Nanobody variants against Plasmodium L-dopachrome isomerase

Target, L-dopachrome isomerase from Plasmodium: MPCCQVSTNINASDDDAKKALSQIENAISQVLGKPLGYIMSNLDYQKHMRFGGSHDGFCFVRVTSLGGINKSNNSSLADKITKILASTLNVKSERVFIEFKDCSAQNFAFNGSLFG

Starting nanobody: QLQLVESGGGLVQAGGSLRLSCTASGSSNYMGWFRQGPGKEREFVAYIDVSTGSAYYADSVKGRFTISRDNAKNTLYLQMNSLKSEDTAVYYCAADSPFIPLRDVWGKGTRVTVSS

Folding the sequences together gives this model.
């Protein structure tokens, strides 16, 4: 159940946002071995964001999954997602920040029921 | 309950081939293989979409491994060719649960050792 949330002050075109999300979902599927149909993603435009004392273009990314969150996978995803956002949103790679979170089944619900 | 039983592991020389099997006691939308090498994290190997037959592979095995399924026997296969010492691992069959959709169910694993 991977979920990728992208918050950014970059006002991307619809096409660039859709391309970024599609490419991110593919990267997650390839690295975590999760089917595309189980992956959700969003891109939120936030007019006001800061990092390092600057309002320059910035992306804060949160990747959450039931399993597959470990050093090896996280390193691979960090590289792939940073490159995707740099190419699709023109954000500098040093202004892409990613948090990875491993969730247990009891902390996810679908259709009114917990996974665990 | 969905149960997954792996078989076919063993000792094989580098450059050799081995075929793993996984028999499922119920239906799934997706089935796949993961592996865990000594002292390493579990990593994705391959998965197949049961309805379409579409197969997906980790970069490290692409071109050498082939995932397939026999619908009549409800059995998943992993044909492993051109085996390398880094392919040494316990191989786990995985599938989504028919009773708790979108949650992975795991087999107990089968050991593959590739000797030089």
């Amino acid at each position: 159940m991977p979920c990728c949330q992208v918050s950014t002050n970059i006002n991307a075109s619809d096409d660039d946002a859709k391309k970024a999300l599609s490419q991110i979902e593919n990267a997650i599927s390839q690295v975590l071995g999760k089917p595309l149909g189980y992956i959700m993603s969003n891109l939120d435009y936030q007019k006001h964001m800061r990092f390092g004392g600057s309002h320059d273009g910035f992306c804060f990314v949160r990747v959450t999954s039931l399993g597959g969150i470990n050093k090896s996978n996280n390193s691979s995803l960090a590289d792939k997602i940073t490159k995707i956002l740099a190419s699709t949103l023109n954000v500098k790679s040093e202004r892409v920040f990613i948090e990875f979170k491993d969730c247990s089944a009891q902390n996810f619900a679908f259709n009114g029921s917990l996974f665990g | 309950q969905l149960q997954l039983v792996e078989s076919g592991g063993g000792l094989v020389q580098a450059g050799g081939s081995l075929r793993l099997s996984c028999t499922a006691s119920g239906s799934s939308n997706y089935m796949g293989w993961f592996r865990q090498g000594p002292g390493k994290e579990r990593e994705f190997v391959a998965y197949i979409d049961v309805s379409t037959g579409s197969a997906y592979y980790a970069d490290s095995v692409k071109g050498r491994f082939t995932i397939s399924r026999d619908n009549a026997k409800n059995t998943l296969y992993l044909q492993m060719n051109s085996l390398k010492s880094e392919d040494t691992a316990v191989y786990y069959c995985a599938a989504d649960s028919p009773f708790i959709p979108l949650r992975d169910v795991w087999g107990k694993g089968t050991r593959v050792t590739v000797s030089s």

Every structure and outcome here is a computed prediction, untested by experiment.

1. What happens when the starting binder, our first template, has aspartate in place of Tyr47, phenylalanine in place of Arg103 and asparagine in place of Asp104? Result: The candidate scores below the template. The original residues hydrogen-bond to target Ser29, hydrogen-bond to the Phe115 backbone and form a salt bridge with Lys34, respectively. Losing these links may matter, but the new complex is too uncertain to read.

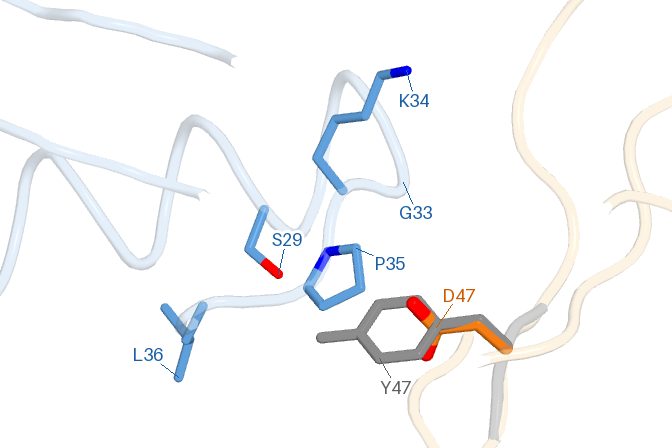
Aspartate (orange) in place of Tyr47 (gray), with target Ser29 and Gly33 to Leu36 (blue). These views use one predicted model apiece and draw its polar contacts as dashes; the description keeps to bonds found in a majority of the models.

2. What about glycine in place of Phe99 and glutamate in place of Leu102? Result: It scores about level with the template, which stays. Position 99 makes no lasting contact either way. Leucine lies against target Met1, Tyr38, Phe110 and Phe115; glutamate leaves Tyr38 and Phe110, bonds to the Met1 backbone and takes over the Lys34 salt bridge from binder Asp104. Gains and losses may cancel.

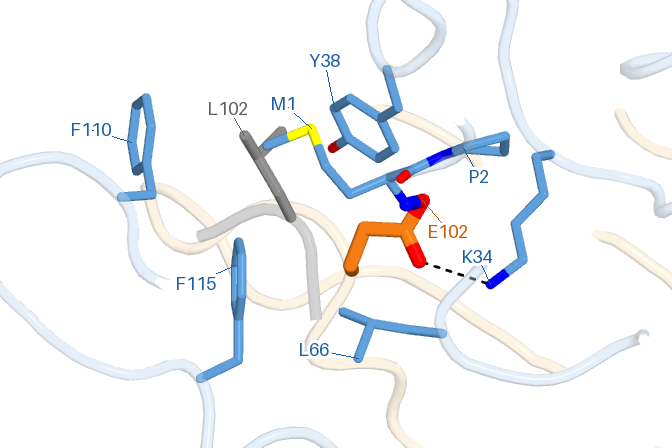
Glutamate in place of Leu102, with target Met1, Lys34 and Phe115.

3. How does arginine in place of Ile100 combine with glutamate in place of Leu102? Result: This pair scores below the template. Both hydrophobic side chains rest on target Phe115, so charging them together may leave that ring poorly covered. No reliable arrangement emerges to check this.

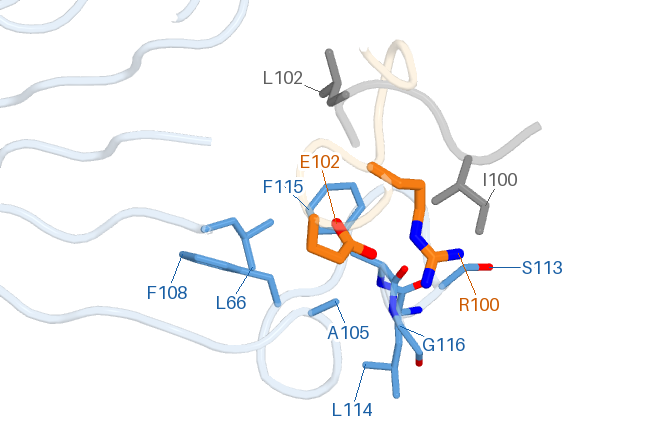
Arginine in place of Ile100 and glutamate in place of Leu102, with target Leu66 and Phe115.

4. What follows from serine in place of Asn29 and alanine in place of Tyr30? Result: The candidate scores below the template. Binder Asn29 only grazes target Tyr38, whereas Tyr30 lies against Pro35 and Tyr38. Alanine probably cannot cover that surface, although the new contacts are unresolved.

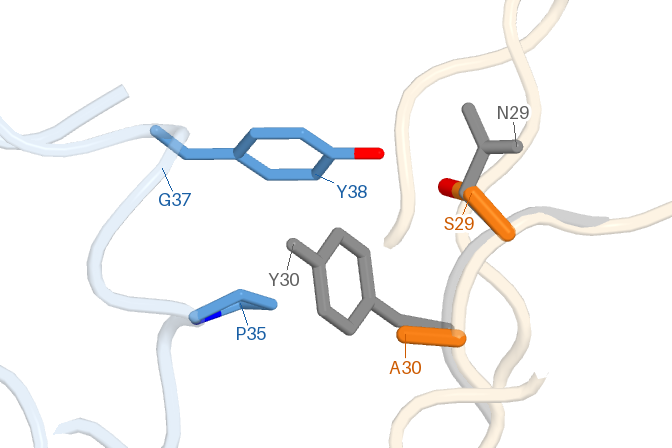
Serine in place of Asn29 and alanine in place of Tyr30, with target Pro35 and Tyr38.

5. And glutamate in place of Leu102 with threonine in place of Arg103? Result: Together they score below the template. Both original residues touch target Phe115, and threonine may be too short for arginine's bond to its backbone. The candidate cannot be placed with confidence.

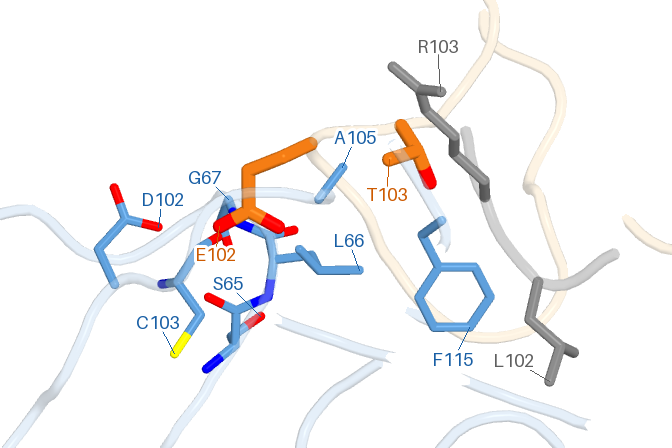
Glutamate in place of Leu102 and threonine in place of Arg103, with target Leu66 and Phe115.

6. What do valine in place of Tyr47 and phenylalanine in place of Asp96 do? Result: They score below the template. Neither new side chain can supply the old hydrogen bonds, from position 47 to target Ser29 and from 96 to target Tyr38. Valine also offers less surface to target Gly33 through Pro35. The resulting geometry is uncertain.

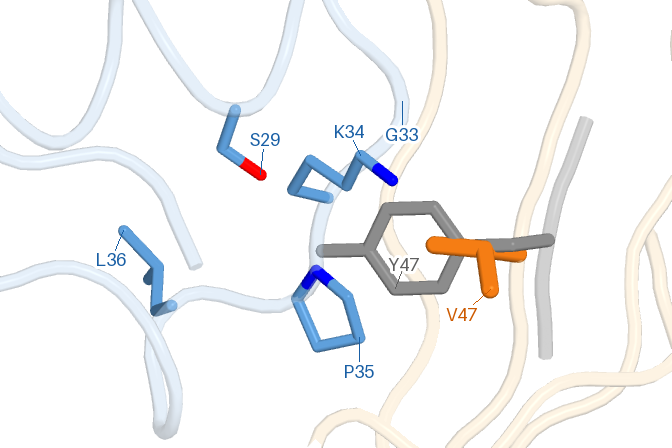
Valine in place of Tyr47, with target Ser29 and Gly33 to Leu36.

7. How does glycine in place of Phe99 fare with tyrosine in place of Arg103? Result: The candidate scores above the template and succeeds it. Position 103 leaves target Phe115 to hydrogen-bond with the Gly33 backbone and lie against Pro35, a natural partner for an aromatic ring. Gly99 now brushes target Phe110, and binder Pro101 takes over from Ile100 against Phe115. Glycine's flexibility may allow this shift, but neither replacement is tested alone.

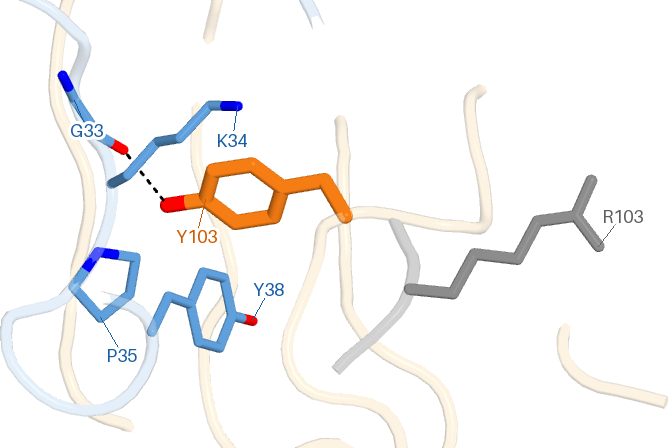
Tyrosine in place of Arg103, with target Gly33, Pro35 and Tyr38.

8. What about arginine in place of Ile100, aspartate in place of Leu102 and asparagine in place of Asp104? Result: This scores above the template, and all three carry forward. Asp102 keeps leucine's contact with target Phe115, adds Met1 and forms a salt bridge with Lys34, a plausible source of the gain. Position 100 still only skims the target, and 104 has no stable contact before or after. Binder Tyr47 gains a bond to the target's Leu36 backbone.

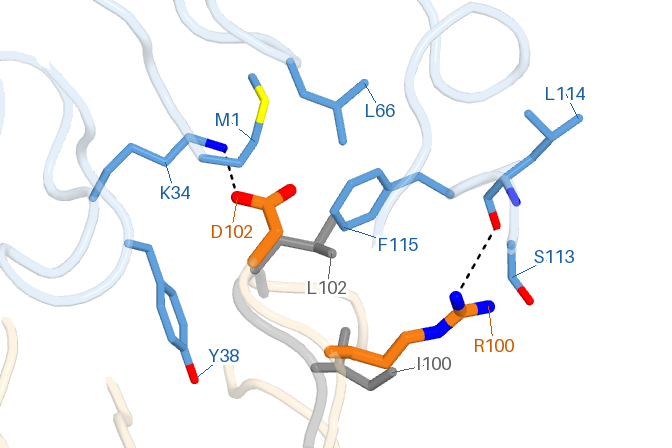
Arginine in place of Ile100 and aspartate in place of Leu102, with target Met1, Lys34 and Phe115.

9. Where do tryptophan in place of Asn29 and isoleucine in place of Asp102 lead? Result: The candidate scores far below the template. Tryptophan, like asparagine, hardly reaches target Tyr38. Isoleucine touches target Lys34, Pro35 and Tyr38 but gives up Met1, Phe115 and the salt bridge, while binder Tyr47 loses both hydrogen bonds. The disturbance seems to spread beyond the replacements.

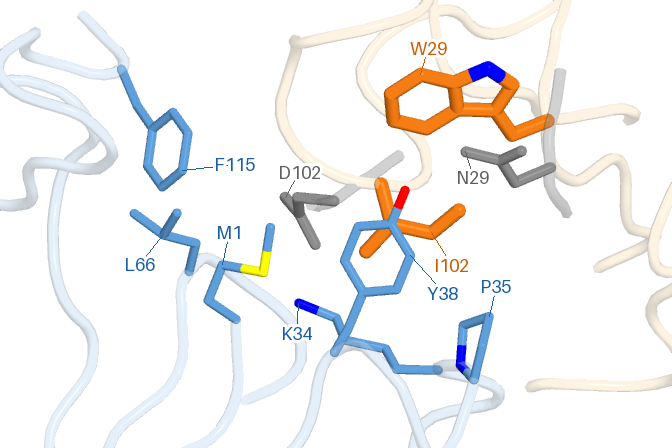
Tryptophan in place of Asn29 and isoleucine in place of Asp102, with target Lys34 and Tyr38.

10. What of glutamine in place of Asp96 and glutamate in place of Asp102? Result: The pair scores below the template. Glutamine still touches target Tyr38 but without the hydrogen bond. Glutamate keeps the bridge to target Lys34 yet loses Met1. Aspartate's shorter reach may fit one or both sites better.

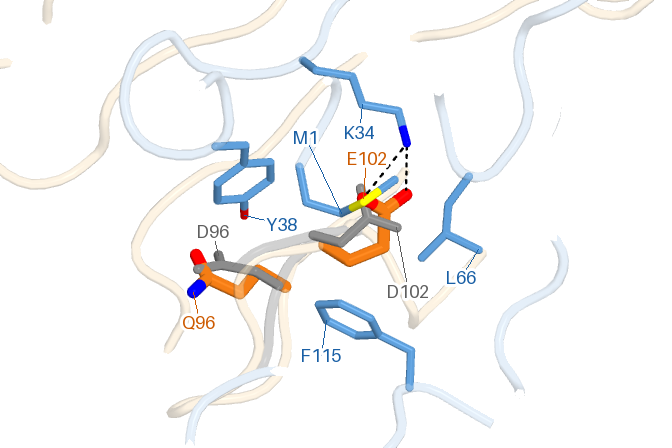
Glutamine in place of Asp96 and glutamate in place of Asp102, with target Met1, Lys34 and Tyr38.

11. How do valine in place of Tyr47 and isoleucine in place of Asp102 compare? Result: They score far below the template. These branched hydrophobic residues remove a ring lying along target Gly33 to Pro35 and a charge paired with Lys34. Either loss could matter, and no dependable structure separates them.

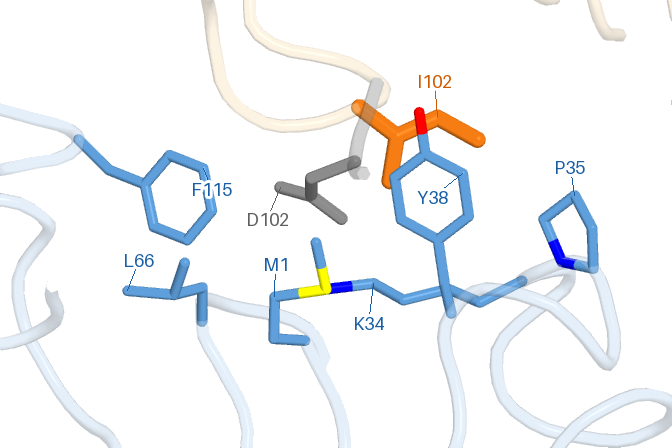
Isoleucine in place of Asp102, with target Met1, Lys34 and Phe115.

12. What if we put alanine in place of Pro101 and serine in place of Asp102? Result: This candidate scores far below the template. Alanine retains proline's contacts with target Tyr38, Phe110 and Phe115, while serine keeps Phe115 but loses Met1 and Lys34. The missing charge, a looser loop without proline, or both may be responsible.

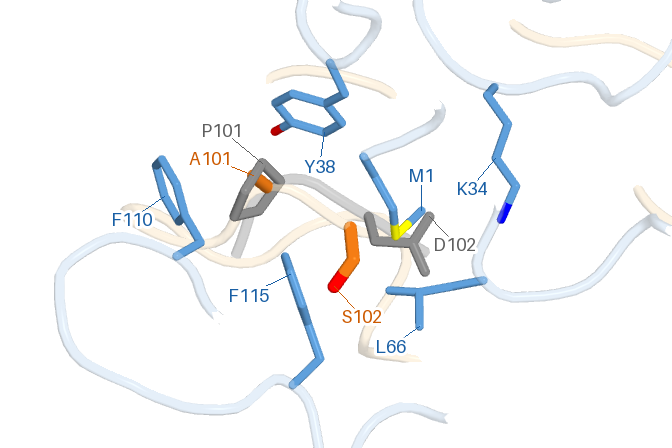
Alanine in place of Pro101 and serine in place of Asp102, with target Lys34, Phe110 and Phe115.

13. And phenylalanine in place of Tyr47 with valine in place of Pro101? Result: Scoring above the template, this candidate takes its place. Phe47 sheds tyrosine's hydrogen bonds but still covers target Gly33 to Pro35, suggesting that the ring matters more than the hydroxyl. Val101 keeps proline's three aromatic neighbours and adds a backbone-to-backbone bond with target Met1, perhaps through the amide hydrogen that proline lacks. The binder's Tyr57 backbone now bonds to target Gln30, although salt bridges from Asp59 to target Lys80 and Asp102 to target Lys34 disappear.

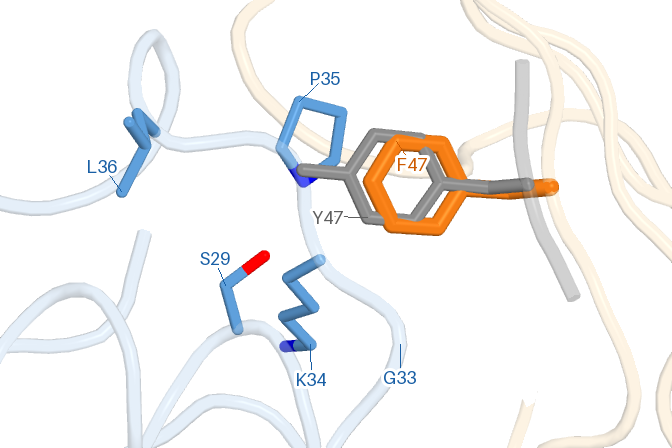
Phenylalanine in place of Tyr47, with target Ser29 and Gly33 to Leu36.

14. What comes of phenylalanine in place of Tyr30 and serine in place of Asp102? Result: The combination scores below the template. Position 30 still meets target Pro35 and Tyr38, and 102 still meets Phe115. Apart from binder Arg100 no longer lying against Phe115, the contacts do little to explain the drop.

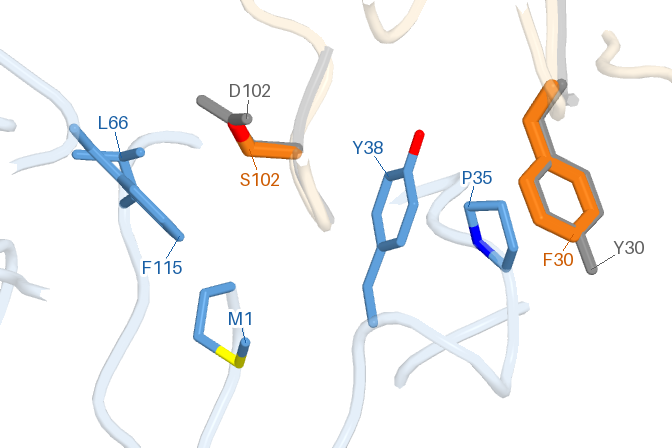
Phenylalanine in place of Tyr30 and serine in place of Asp102, with target Pro35, Tyr38 and Phe115.

15. How about alanine in place of Gly99 and glycine in place of Asp102? Result: It scores far below the template. Gly99 only brushes target Phe110, and Asp102 rests on Phe115. Moving the glycine may change the loop's preferred shape, but the new arrangement is too uncertain to tell.

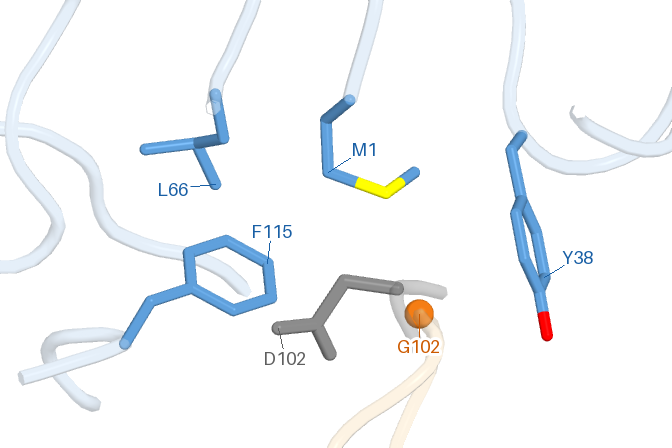
Glycine in place of Asp102, with target Met1 and Phe115.

16. What happens with phenylalanine in place of Asp96, aspartate in place of Gly99 and tryptophan in place of Asp102? Result: The trio scores far below the template. It removes a hydrogen-bond partner of target Tyr38, restricts the backbone near Phe110 and adds bulk beside Phe115. Any of these might hurt, and no trustworthy placement emerges.

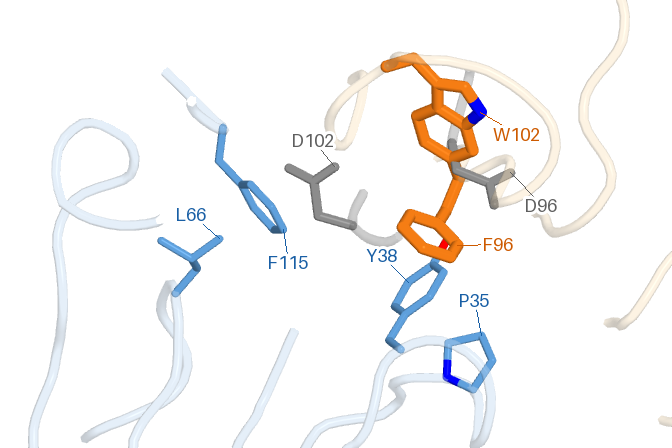
Phenylalanine in place of Asp96 and tryptophan in place of Asp102, with target Tyr38 and Phe115.

17. What about glutamine in place of Tyr30 and tyrosine in place of Asp96? Result: These score far below the template. Glutamine keeps target Pro35 but loses Tyr38, and the new tyrosine touches Tyr38 without aspartate's hydrogen bond. Regaining the bridge from binder Asp59 to target Lys80 apparently cannot compensate.

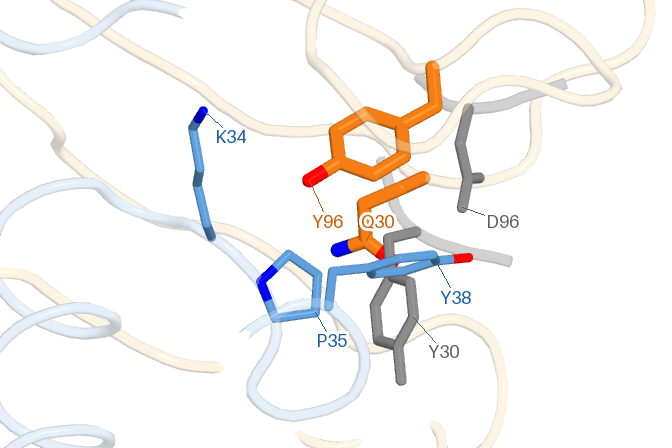
Glutamine in place of Tyr30 and tyrosine in place of Asp96, with target Pro35 and Tyr38.

18. How do threonine in place of Phe47 and phenylalanine in place of Val101 fare? Result: The candidate scores far below the template. Threonine merely grazes target Gly33, leaving the stretch the ring covers. Phe101, perhaps too bulky, loses target Phe115 and the Met1 backbone bond. Binder Arg100 and Asp102 also leave Phe115, though Asp102 recovers its bridge to target Lys34.

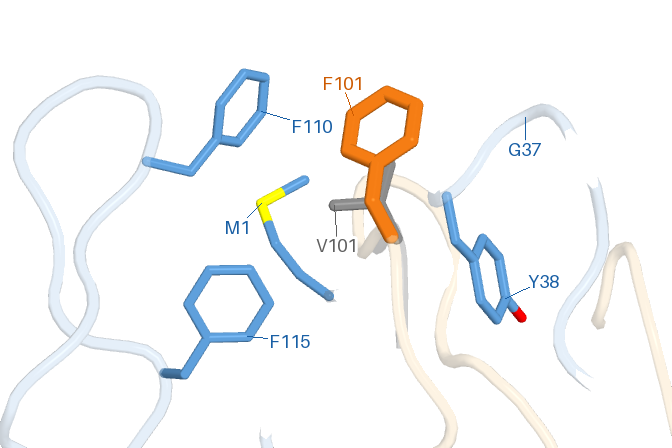
Phenylalanine in place of Val101, with target Met1, Tyr38, Phe110 and Phe115.

The best design is candidate 13, which scores far above the start and has a confidently predicted interface. It carries the replacements Phe47, Gly99, Arg100, Val101, Asp102, Tyr103 and Asn104.

Final sequence: QLQLVESGGGLVQAGGSLRLSCTASGSSNYMGWFRQGPGKEREFVAFIDVSTGSAYYADSVKGRFTISRDNAKNTLYLQMNSLKSEDTAVYYCAADSPGRVDYNVWGKGTRVTVSS

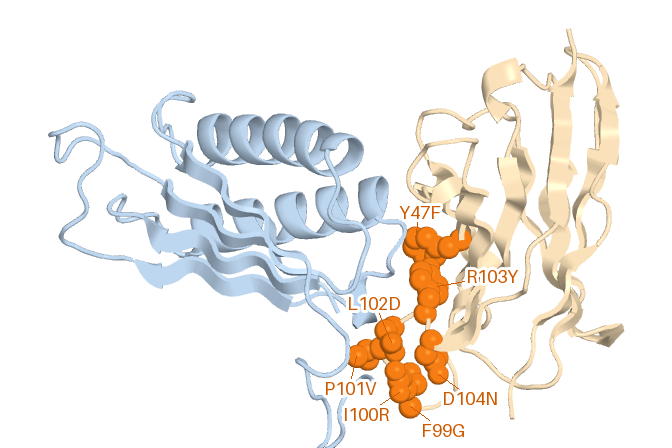
The whole final complex, with the target pale blue, the binder pale orange and side chains that differ from the start as orange spheres.

What, then, does this target want? Because replacements come in groups, each preference is an inference. The predictions favor aromatic rings at binder positions 30, 47 and 103 around target Pro35 and its neighbours, with aspartate at 96 hydrogen-bonding to target Tyr38. Binder Phe44, Tyr57 and Asp59 add support at target Gln30.

In the binder's long loop, they favor flexible glycine at 99, arginine at 100 bonding to the target's Phe115 backbone, and a short acidic side chain at 102, even without its salt bridge. At 101 they favor compact, hydrophobic valine, which meets target Tyr38, Phe110 and Phe115 while its backbone bonds to Met1. They disfavor losing the ring at 30 or 47, larger residues at 96, a bulky ring at 101, and trading Asp102 away once the loop has this form.